# Designing a minibinder against ribosome-binding factor A

The target was bacterial ribosome-binding factor A: MSRQDKVAEAIRQEVSIIIHDKLKDPRVGFVTITNVEITHDLRFAKIFFSVLGNEEAYTKTKLALDSSLGFIRKLTAQRLNLRFAPEIAFYEDRSSEYSVRIEEILNQIKEHNEQDEPKKSRRSDKKT

The starting binder was: NKALSELEDAARSLAALMRRGAISKLDSRLILNRIRRRARKGFRETKDKEVKRGYRKLFRRLRALEEKINQ

Modelled complex:
Amino acid sequence: MSRQDKVAEAIRQEVSIIIHDKLKDPRVGFVTITNVEITHDLRFAKIFFSVLGNEEAYTKTKLALDSSLGFIRKLTAQRLNLRFAPEIAFYEDRSSEYSVRIEEILNQIKEHNEQDEPKKSRRSDKKT
Amino acid sequence: NKALSELEDAARSLAALMRRGAISKLDSRLILNRIRRRARKGFRETKDKEVKRGYRKLFRRLRALEEKINQ
């Protein structure tokens, strides 16, 4: 495991804790940090997140995270003892939504008569 | 009640992620605690008996999820 991979995982864990325990903005939804991509020089980190909920939850969460970038950046660097705090940016990650959507469809099959699942259901379908 | 419905949806989504192995134990615990905190507030604020019954059902689901995280 590379040093870069270890730092990325450490950032993922610390950012998760900071968002849930240290960030007091009520706009923050139910967030998972799904991936962190950091440059070799550790100067820039892309932080990918998913939100449990609808599009409004994503919008509110994105606003809260963006408004708190400085706080999150500084505290993460302090807790990881990094020489320089990386520049960070938050990006939505829709891959976990696919996993949740598949599970919901499977549950509907078990509990209700199943409609043919068109490729994009209009109700509750996050892809329409 | 929209507040209860939102928390029920969040709990269902968390359970689905846990079954798929798509979420860490750390993140699961953080989200569960946040759902629980909001559910406690909603329970106190509502006077509707049916809504309170819904929150009690939600608390039971959250307890079951917590037990799963701790395995």
């Amino acid at each position: 495991m590379s040093r870069q991979d270890k730092v990325a995982e450490a950032i993922r864990q610390e950012v998760s804790i900071i968002i849930h325990d240290k960030l007091k903005d009520p706009r923050v939804g139910f967030v998972t940090i799904t991936n962190v991509e950091i440059t070799h020089d550790l100067r820039f980190a892309k932080i990918f997140f998913s939100v449990l909920g609808n599009e409004e939850a994503y919008t509110k969460t994105k606003l809260a995270l963006d408004s708190s970038l400085g706080f999150i950046r500084k505290l993460t660097a302090q807790r990881l003892n990094l020489r320089f705090a990386p520049e960070i940016a938050f990006y939505e990650d829709r891959s976990s939504e696919y996993s949740v959507r598949i599970e919901e469809i499977l549950n509907q099959i078990k509990e209700h008569n199943e409609q043919d699942e068109p490729k994009k259901s209009r109700r509750s379908d996050k892809k329409t | 009640n929209k507040a209860l419905s939102e928390l029920e949806d969040a709990a269902r989504s968390l359970a689905a992620l846990m079954r798929r192995g798509a979420i860490s134990k750390l993140d699961s615990r953080l989200i569960l605690n946040r759902i629980r905190r909001r559910a406690r507030k909603g329970f106190r604020e509502t006077k509707d008996k049916e809504v309170k019954r819904g929150y009690r059902k939600l608390f039971r689901r959250l307890r079951a999820l917590e037990e799963k995280i701790n395995q």

All structures and outcomes described here were predicted by computer, and none was confirmed by experiment.

## 1. Positions 26 and 27

The first candidate changed binder leucine 26 to histidine and aspartate 27 to threonine, both in the second helix. Leu26 had rested against target Gln13, while Asp27 formed a salt bridge with target Arg12 and a hydrogen bond with Ser16.

In predicted binding, the pair was a large step backward from the starting design, which remained the template for further mutations. No reliable binding geometry emerged. Threonine is uncharged and could not have replaced the salt bridge, although either mutation may have been responsible.

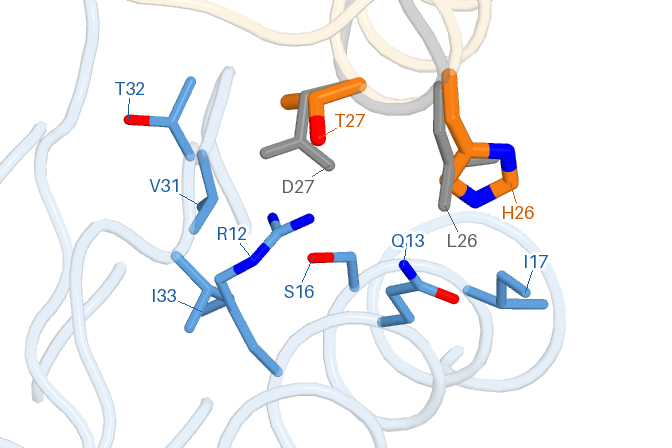
Leucine 26 to histidine and aspartate 27 to threonine, overlaid on the template, with old side chains gray, new ones orange, and target residues including Arg12, Gln13 and Ser16 blue. The close-ups each come from a single predicted structure, whose polar contacts are dashed; the text follows the consensus of the predictions, so the two can differ.

## 2. Positions 30 and 31

Further along that helix, the mutations were leucine 30 to arginine and isoleucine 31 to alanine. Leu30 had touched target Ser16, Ile17 and His20, and Ile31 had touched target Phe30, Thr32 and Leu52.

Carrying both, the binder was expected to attach far less firmly, and its placement was uncertain. Adding a charge at one position and removing bulk at the next probably disrupted a largely nonpolar contact surface.

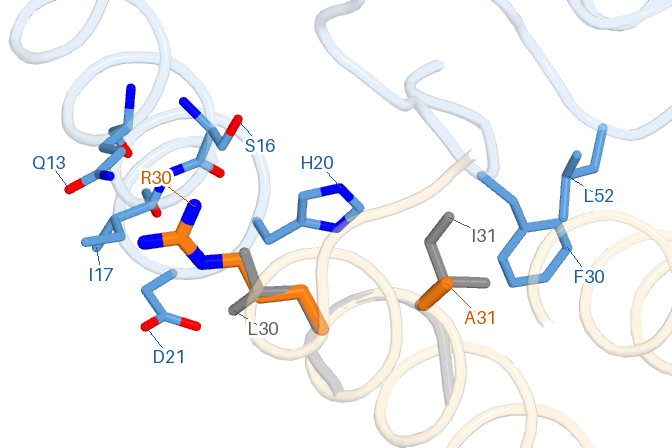
Leucine 30 to arginine and isoleucine 31 to alanine, superimposed on the template near target Ile17, His20, Phe30 and Leu52.

## 3. Positions 10 and 34

This candidate combined alanine 10 to histidine, in the first helix, with arginine 34 to phenylalanine, in the second. Both original residues had contacted target Phe30, and Arg34 also lay against target Val28, hydrogen-bonding to its backbone.

The variant looked like a much worse binder than the template in the prediction, which gave no dependable complex. The phenylalanine side chain cannot donate a hydrogen bond, and histidine may have been too large for alanine's place.

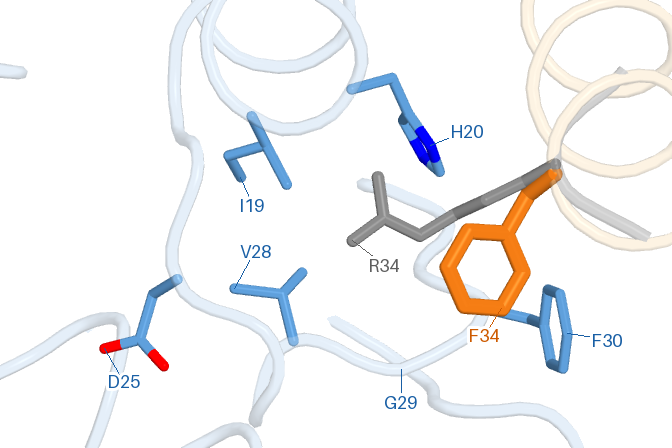
Arginine 34 to phenylalanine, overlaid on the template beside target Val28, Gly29 and Phe30.

## 4. Positions 16 and 30

The binder was changed by mutating alanine 16 to serine and leucine 30 to valine. Ala16, in the first helix, had met target Val100 and Glu103, while Leu30 lay across target Ser16, Ile17 and His20.

What followed for predicted binding was severe impairment, with no trustworthy arrangement of the chains. Valine has less reach than leucine and serine is more polar than alanine. Both also favor helices less, so packing or helix stability could have suffered.

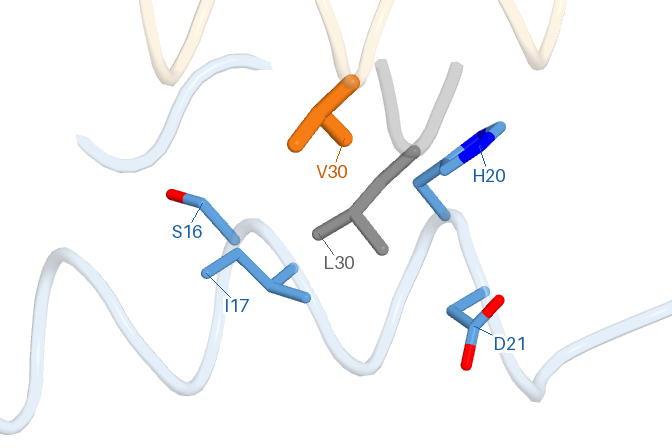
Leucine 30 to valine, with target Ser16, Ile17, His20 and Asp21.

## 5. Positions 14 and 34

Leucine 14 to alanine was paired with arginine 34 to isoleucine. From the binder's first helix, Leu14 had only grazed target Leu52, whereas Arg34 engaged the target loop containing Val28 and Phe30.

The binder bearing these mutations greatly underperformed the template in the calculation and could not be placed reliably. Isoleucine lacks a side-chain donor for the loop's backbone, and shortening Leu14 may have loosened the binder's own core.

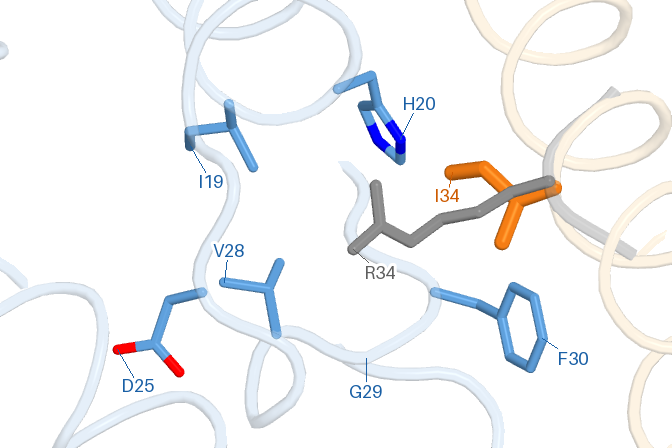
Arginine 34 to isoleucine, superimposed on the template near target His20, Val28 and Phe30.

## 6. Positions 17 and 27

Next came leucine 17 to phenylalanine and aspartate 27 to leucine. Binder Leu17, in the first helix, had leaned on target Val100, and Asp27 had bonded to target Arg12 and Ser16.

In terms of computed binding, this was a major retreat from the template, and the new contacts were unresolved. Leucine resembles aspartate in shape but can make neither polar interaction, a plausible cost alongside any crowding from the phenylalanine ring.

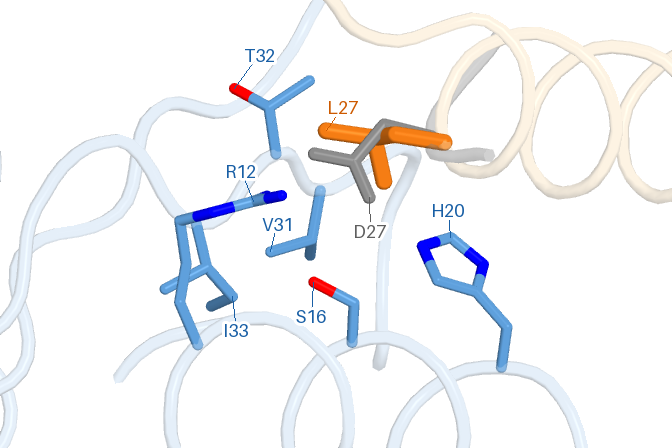
Aspartate 27 to leucine, overlaid on the template beside target Arg12, Ser16 and Thr32.

## 7. Positions 26 and 38

Two second-helix mutations followed, leucine 26 to glutamate and arginine 38 to lysine. Leu26 had contacted target Gln13, while Arg38 lay against target Phe30 and hydrogen-bonded to the backbone of Val28.

With these mutations, the binder was predicted to hold the target much less firmly, in no well-defined orientation. Lysine preserved the charge but not arginine's flat guanidinium group, which may have suited the aromatic ring. Placing a charge at position 26 could equally have been costly.

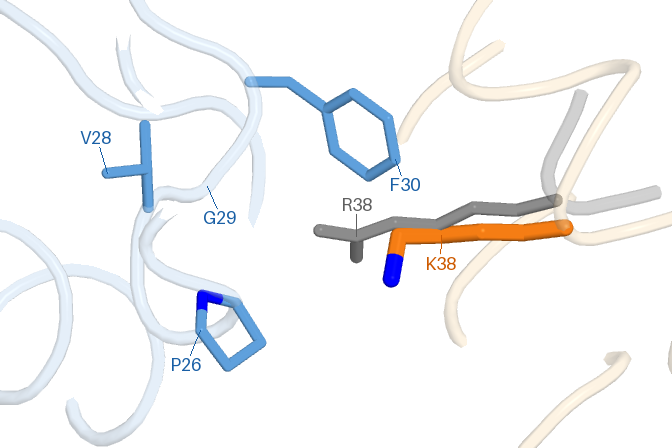
Arginine 38 to lysine, with target Pro26, Val28, Gly29 and Phe30.

## 8. Positions 13 and 27

This candidate changed serine 13 to valine and aspartate 27 to tryptophan. Ser13, in the binder's first helix, had touched target Leu52, and Asp27 had paired with target Arg12 and Ser16.

As modelled, the variant appeared a far poorer binder than the template and found no convincing position. Tryptophan was probably too bulky for a site occupied by a small carboxylate, though valine's contribution could not be separated.

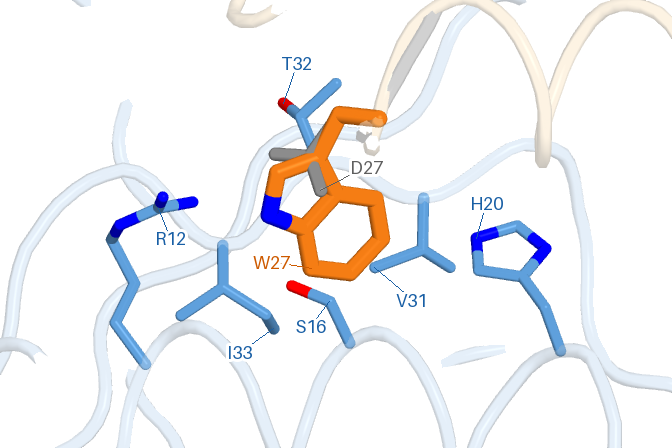
Aspartate 27 to tryptophan, superimposed on the template near target Arg12, Ser16 and Ile33.

## 9. Positions 23 and 34

The binder was altered by isoleucine 23 to threonine, in the loop between the first two helices, and arginine 34 to methionine. Ile23 had rested on target Thr32, and Arg34 had engaged target Val28 and Phe30.

The predicted result was enhanced binding, and this candidate became the template. Thr23 made no persistent target contact. Met34 gave up the backbone hydrogen bond and settled against target His20 and Phe30. Its flexible, unbranched chain may have fitted those rings well, but neither mutation was tested alone.

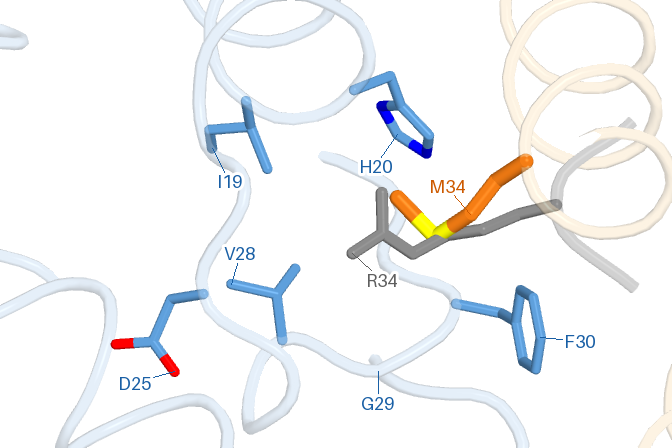
Arginine 34 to methionine, with target His20, Val28 and Phe30.

## 10. Positions 20 and 37

Arginine 20 to tryptophan was combined with arginine 37 to asparagine. In the new template, first-helix Arg20 had no lasting target contact, while second-helix Arg37 hydrogen-bonded to the backbone of target His20.

The binder bearing this pair fell far short of the template in predicted binding, and its geometry was uncertain. Asparagine may have been too short to reach that backbone. The contacts offered no explanation for any effect of tryptophan.

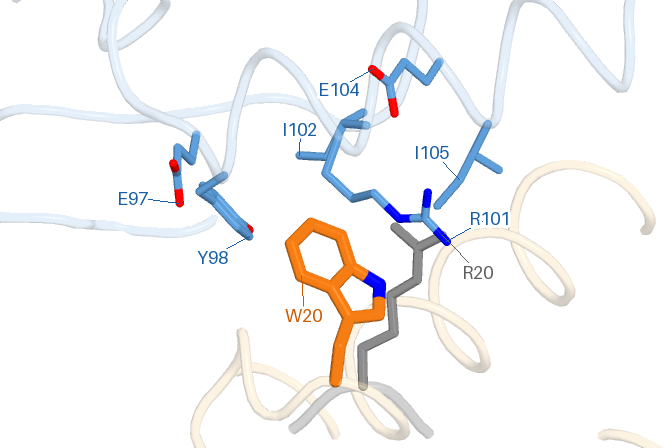
Arginine 20 to tryptophan, with target Tyr98, Arg101 and Ile105.

## 11. Positions 27 and 34

Here the mutations were aspartate 27 to glutamate and methionine 34 to tyrosine. Binder Asp27 had formed its salt bridge with target Arg12, and Met34 had touched target His20 and Phe30.

For modelled binding, this was a large step back from the template, leaving no credible complex. Glutamate's extra methylene could have displaced the charge, while a rigid tyrosine ring may not have fitted where methionine could bend.

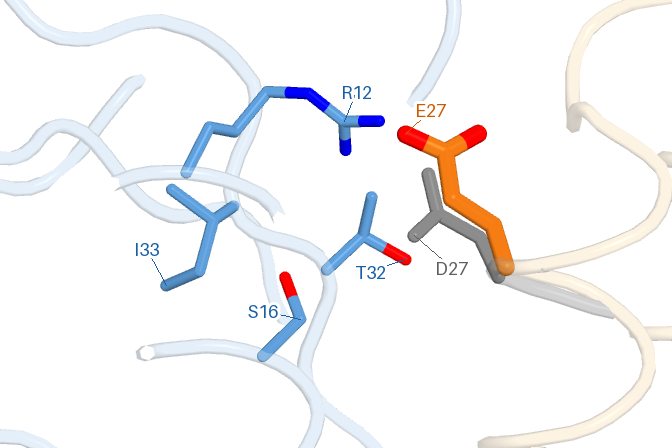
Aspartate 27 to glutamate, overlaid on the template beside target Arg12, Ser16 and Thr32.

## 12. Positions 10 and 27

Aspartate 27 to glutamate appeared again, now with alanine 10 to valine. Binder Ala10 had contacted target Phe30, and Asp27 had paired with target Arg12.

Carrying these mutations, the binder was expected to attach much less firmly. Yet Glu27 kept the salt bridge, and Val10 reached target Leu52 as well as Phe30. The binder also shifted on the target, suggesting that accommodating one or both larger side chains compromised the overall fit.

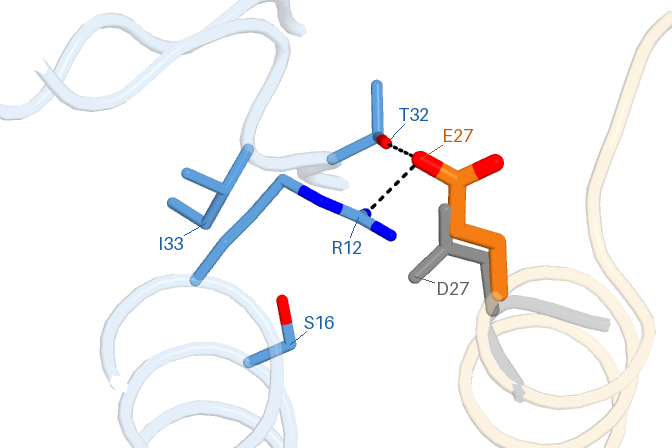
Aspartate 27 to glutamate, with target Arg12, Ser16, Thr32 and Ile33.

## 13. Positions 17 and 37

This candidate carried leucine 17 to lysine and arginine 37 to isoleucine. In the template, Leu17 only brushed target Leu52, and Arg37 bonded to the backbone of target His20.

The variant looked like a far weaker binder in the prediction, with no secure placement. Isoleucine could not have supplied arginine's hydrogen bond, and lysine may have introduced a charge into nonpolar surroundings.

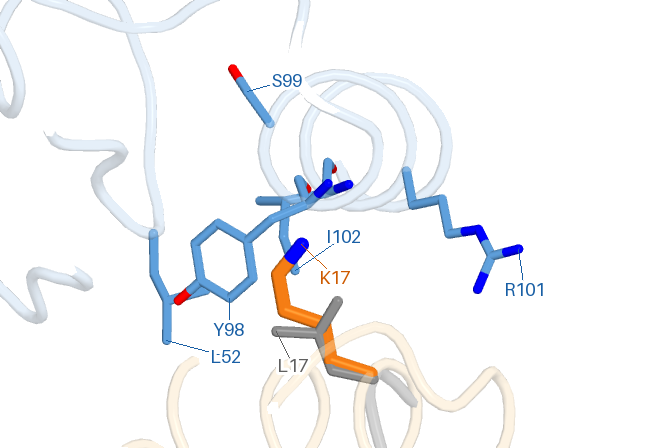
Leucine 17 to lysine, superimposed on the template near target Leu52, Tyr98 and Ile102.

## 14. Positions 10 and 34

The binder was modified by alanine 10 to threonine and methionine 34 to lysine. Both outgoing residues had touched target Phe30, and Met34 also met target His20.

An enhancement of predicted binding followed, and both mutations entered the template. Thr10 contacted target Phe30 and Leu52. Lys34 lay against target Phe30 and hydrogen-bonded to the backbone of Val28 and Gly29, while binder Asp27 gained a hydrogen bond to the backbone of target Ile33. Lysine plausibly combined a flexible stem for packing with an amino group for the loop's carbonyls, although threonine may have shared the credit.

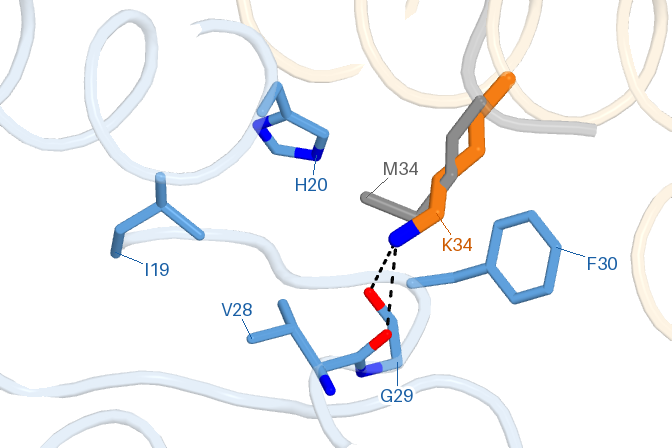
Methionine 34 to lysine, with target Val28, Gly29 and Phe30.

## 15. Positions 20 and 23

Arginine 20 to alanine came with threonine 23 to isoleucine, a return to the starting loop residue. Binder Arg20 had made only glancing contact with target Ser99 and Glu103, as had Thr23 with target Thr32.

The binder bearing both outperformed the template in the calculation and replaced it. Ile23 again rested on target Thr32, and Ala20 had no consistent target contact. Binder Asp27 lost its salt bridge with target Arg12 but hydrogen-bonded to Ser16, Thr32 and the backbone of Ile33. The gain may have come from restored loop packing, removal of a long and little-used side chain, or both.

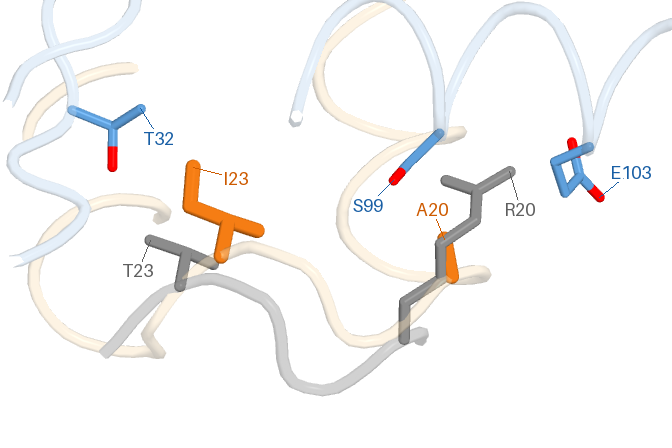
Arginine 20 to alanine and threonine 23 to isoleucine, with target Thr32, Ser99 and Glu103.

## 16. Positions 27 and 34

This candidate changed aspartate 27 to glutamate and lysine 34 to tyrosine. Asp27 had hydrogen-bonded to target Ser16, Thr32 and Ile33, and Lys34 to target Val28 and Gly29 while touching Phe30.

In predicted binding, the pair was a severe setback from the template, and no reliable structure of the complex resulted. Two sets of hydrogen bonds, each dependent on side-chain length and direction, were probably disturbed together.

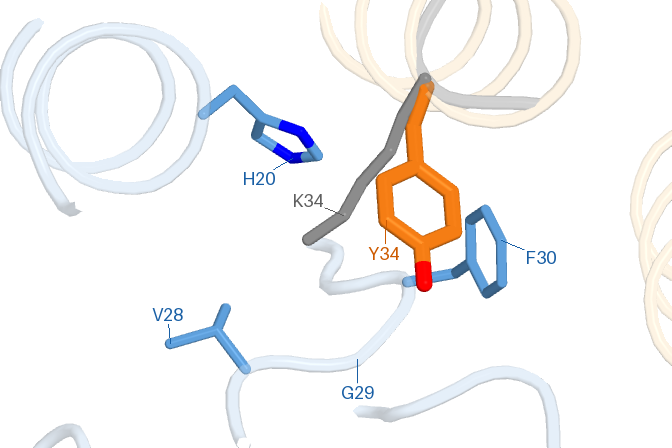
Lysine 34 to tyrosine, overlaid on the template beside target His20, Val28, Gly29 and Phe30.

## 17. Positions 10 and 30

Threonine 10 to valine was paired with leucine 30 to glutamine. Thr10 had touched target Phe30 and Leu52, and Leu30 had spanned target Ser16, Ile17 and His20.

Carrying these, the binder was expected to attach less firmly, and the template was kept. Val10 preserved threonine's contacts, but Gln30 retained only target His20. Elsewhere, binder Asp27 regained its salt bridge with target Arg12, and binder Ile31 and Lys34 gained packing against target Thr32 and Gly29. However, binder Ile23, Ser24 and Leu26 lost their respective contacts with target Thr32, Arg12 and Gln13. Polar glutamine probably covered the target helix less well than leucine, though valine could also have contributed.

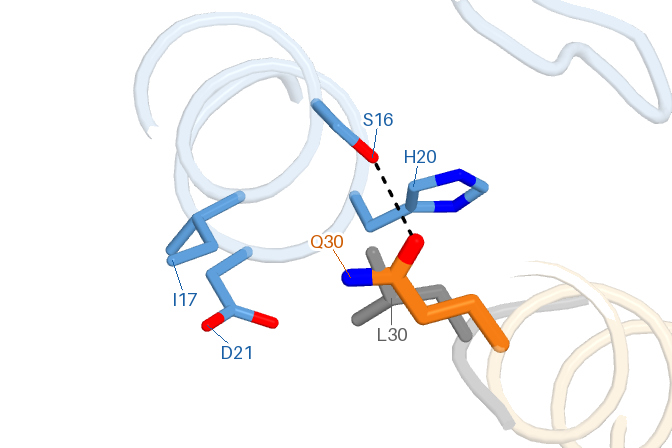
Leucine 30 to glutamine, with target Ser16, Ile17 and His20.

## The final design and what the target favors

The best design was candidate 15, predicted to bind far better than the start through a confidently modelled interface. Its net mutations were alanine 10 to threonine, arginine 20 to alanine and arginine 34 to lysine.

Its sequence was: NKALSELEDTARSLAALMRAGAISKLDSRLILNKIRRRARKGFRETKDKEVKRGYRKLFRRLRALEEKINQ

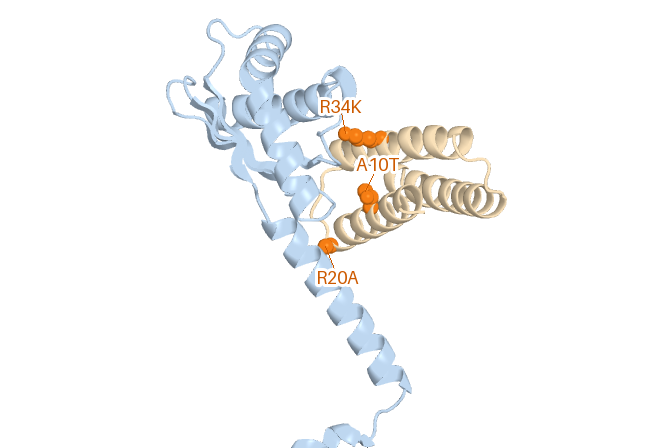
The final complex, with the target pale blue, the binder pale orange and side chains that differ from the start shown as orange spheres.

Because mutations always came in pairs, preferences at single positions remained inferences. The predictions favored a binder that surrounded target Phe30 with Leu7, Thr10, Ile31, Ile35, Lys34 and Arg38, the last two also donating hydrogen bonds to the adjacent loop backbone. Position 34 appeared to need a long, flexible side chain such as lysine or methionine. Binder Thr10, Ser13, Leu17 and Ile31 covered target Leu52.

Against the target helix bearing Gln13, Ile17 and His20, the predictions favored leucines at binder positions 26 and 30. Between them, position 27 seemed to require aspartate's short carboxylate, which in the final design made hydrogen bonds without a salt bridge. At the edges, binder Ile23 met target Thr32, binder Ser24 bonded to target Arg12, binder Ala16 and Leu17 touched target Val100, and binder Arg19 paired with target Glu103.

The predictions disfavored every candidate that replaced binder Leu17, Leu26, Asp27, Leu30 or Arg37, even conservatively, and every one that put an aromatic ring or isoleucine at position 34.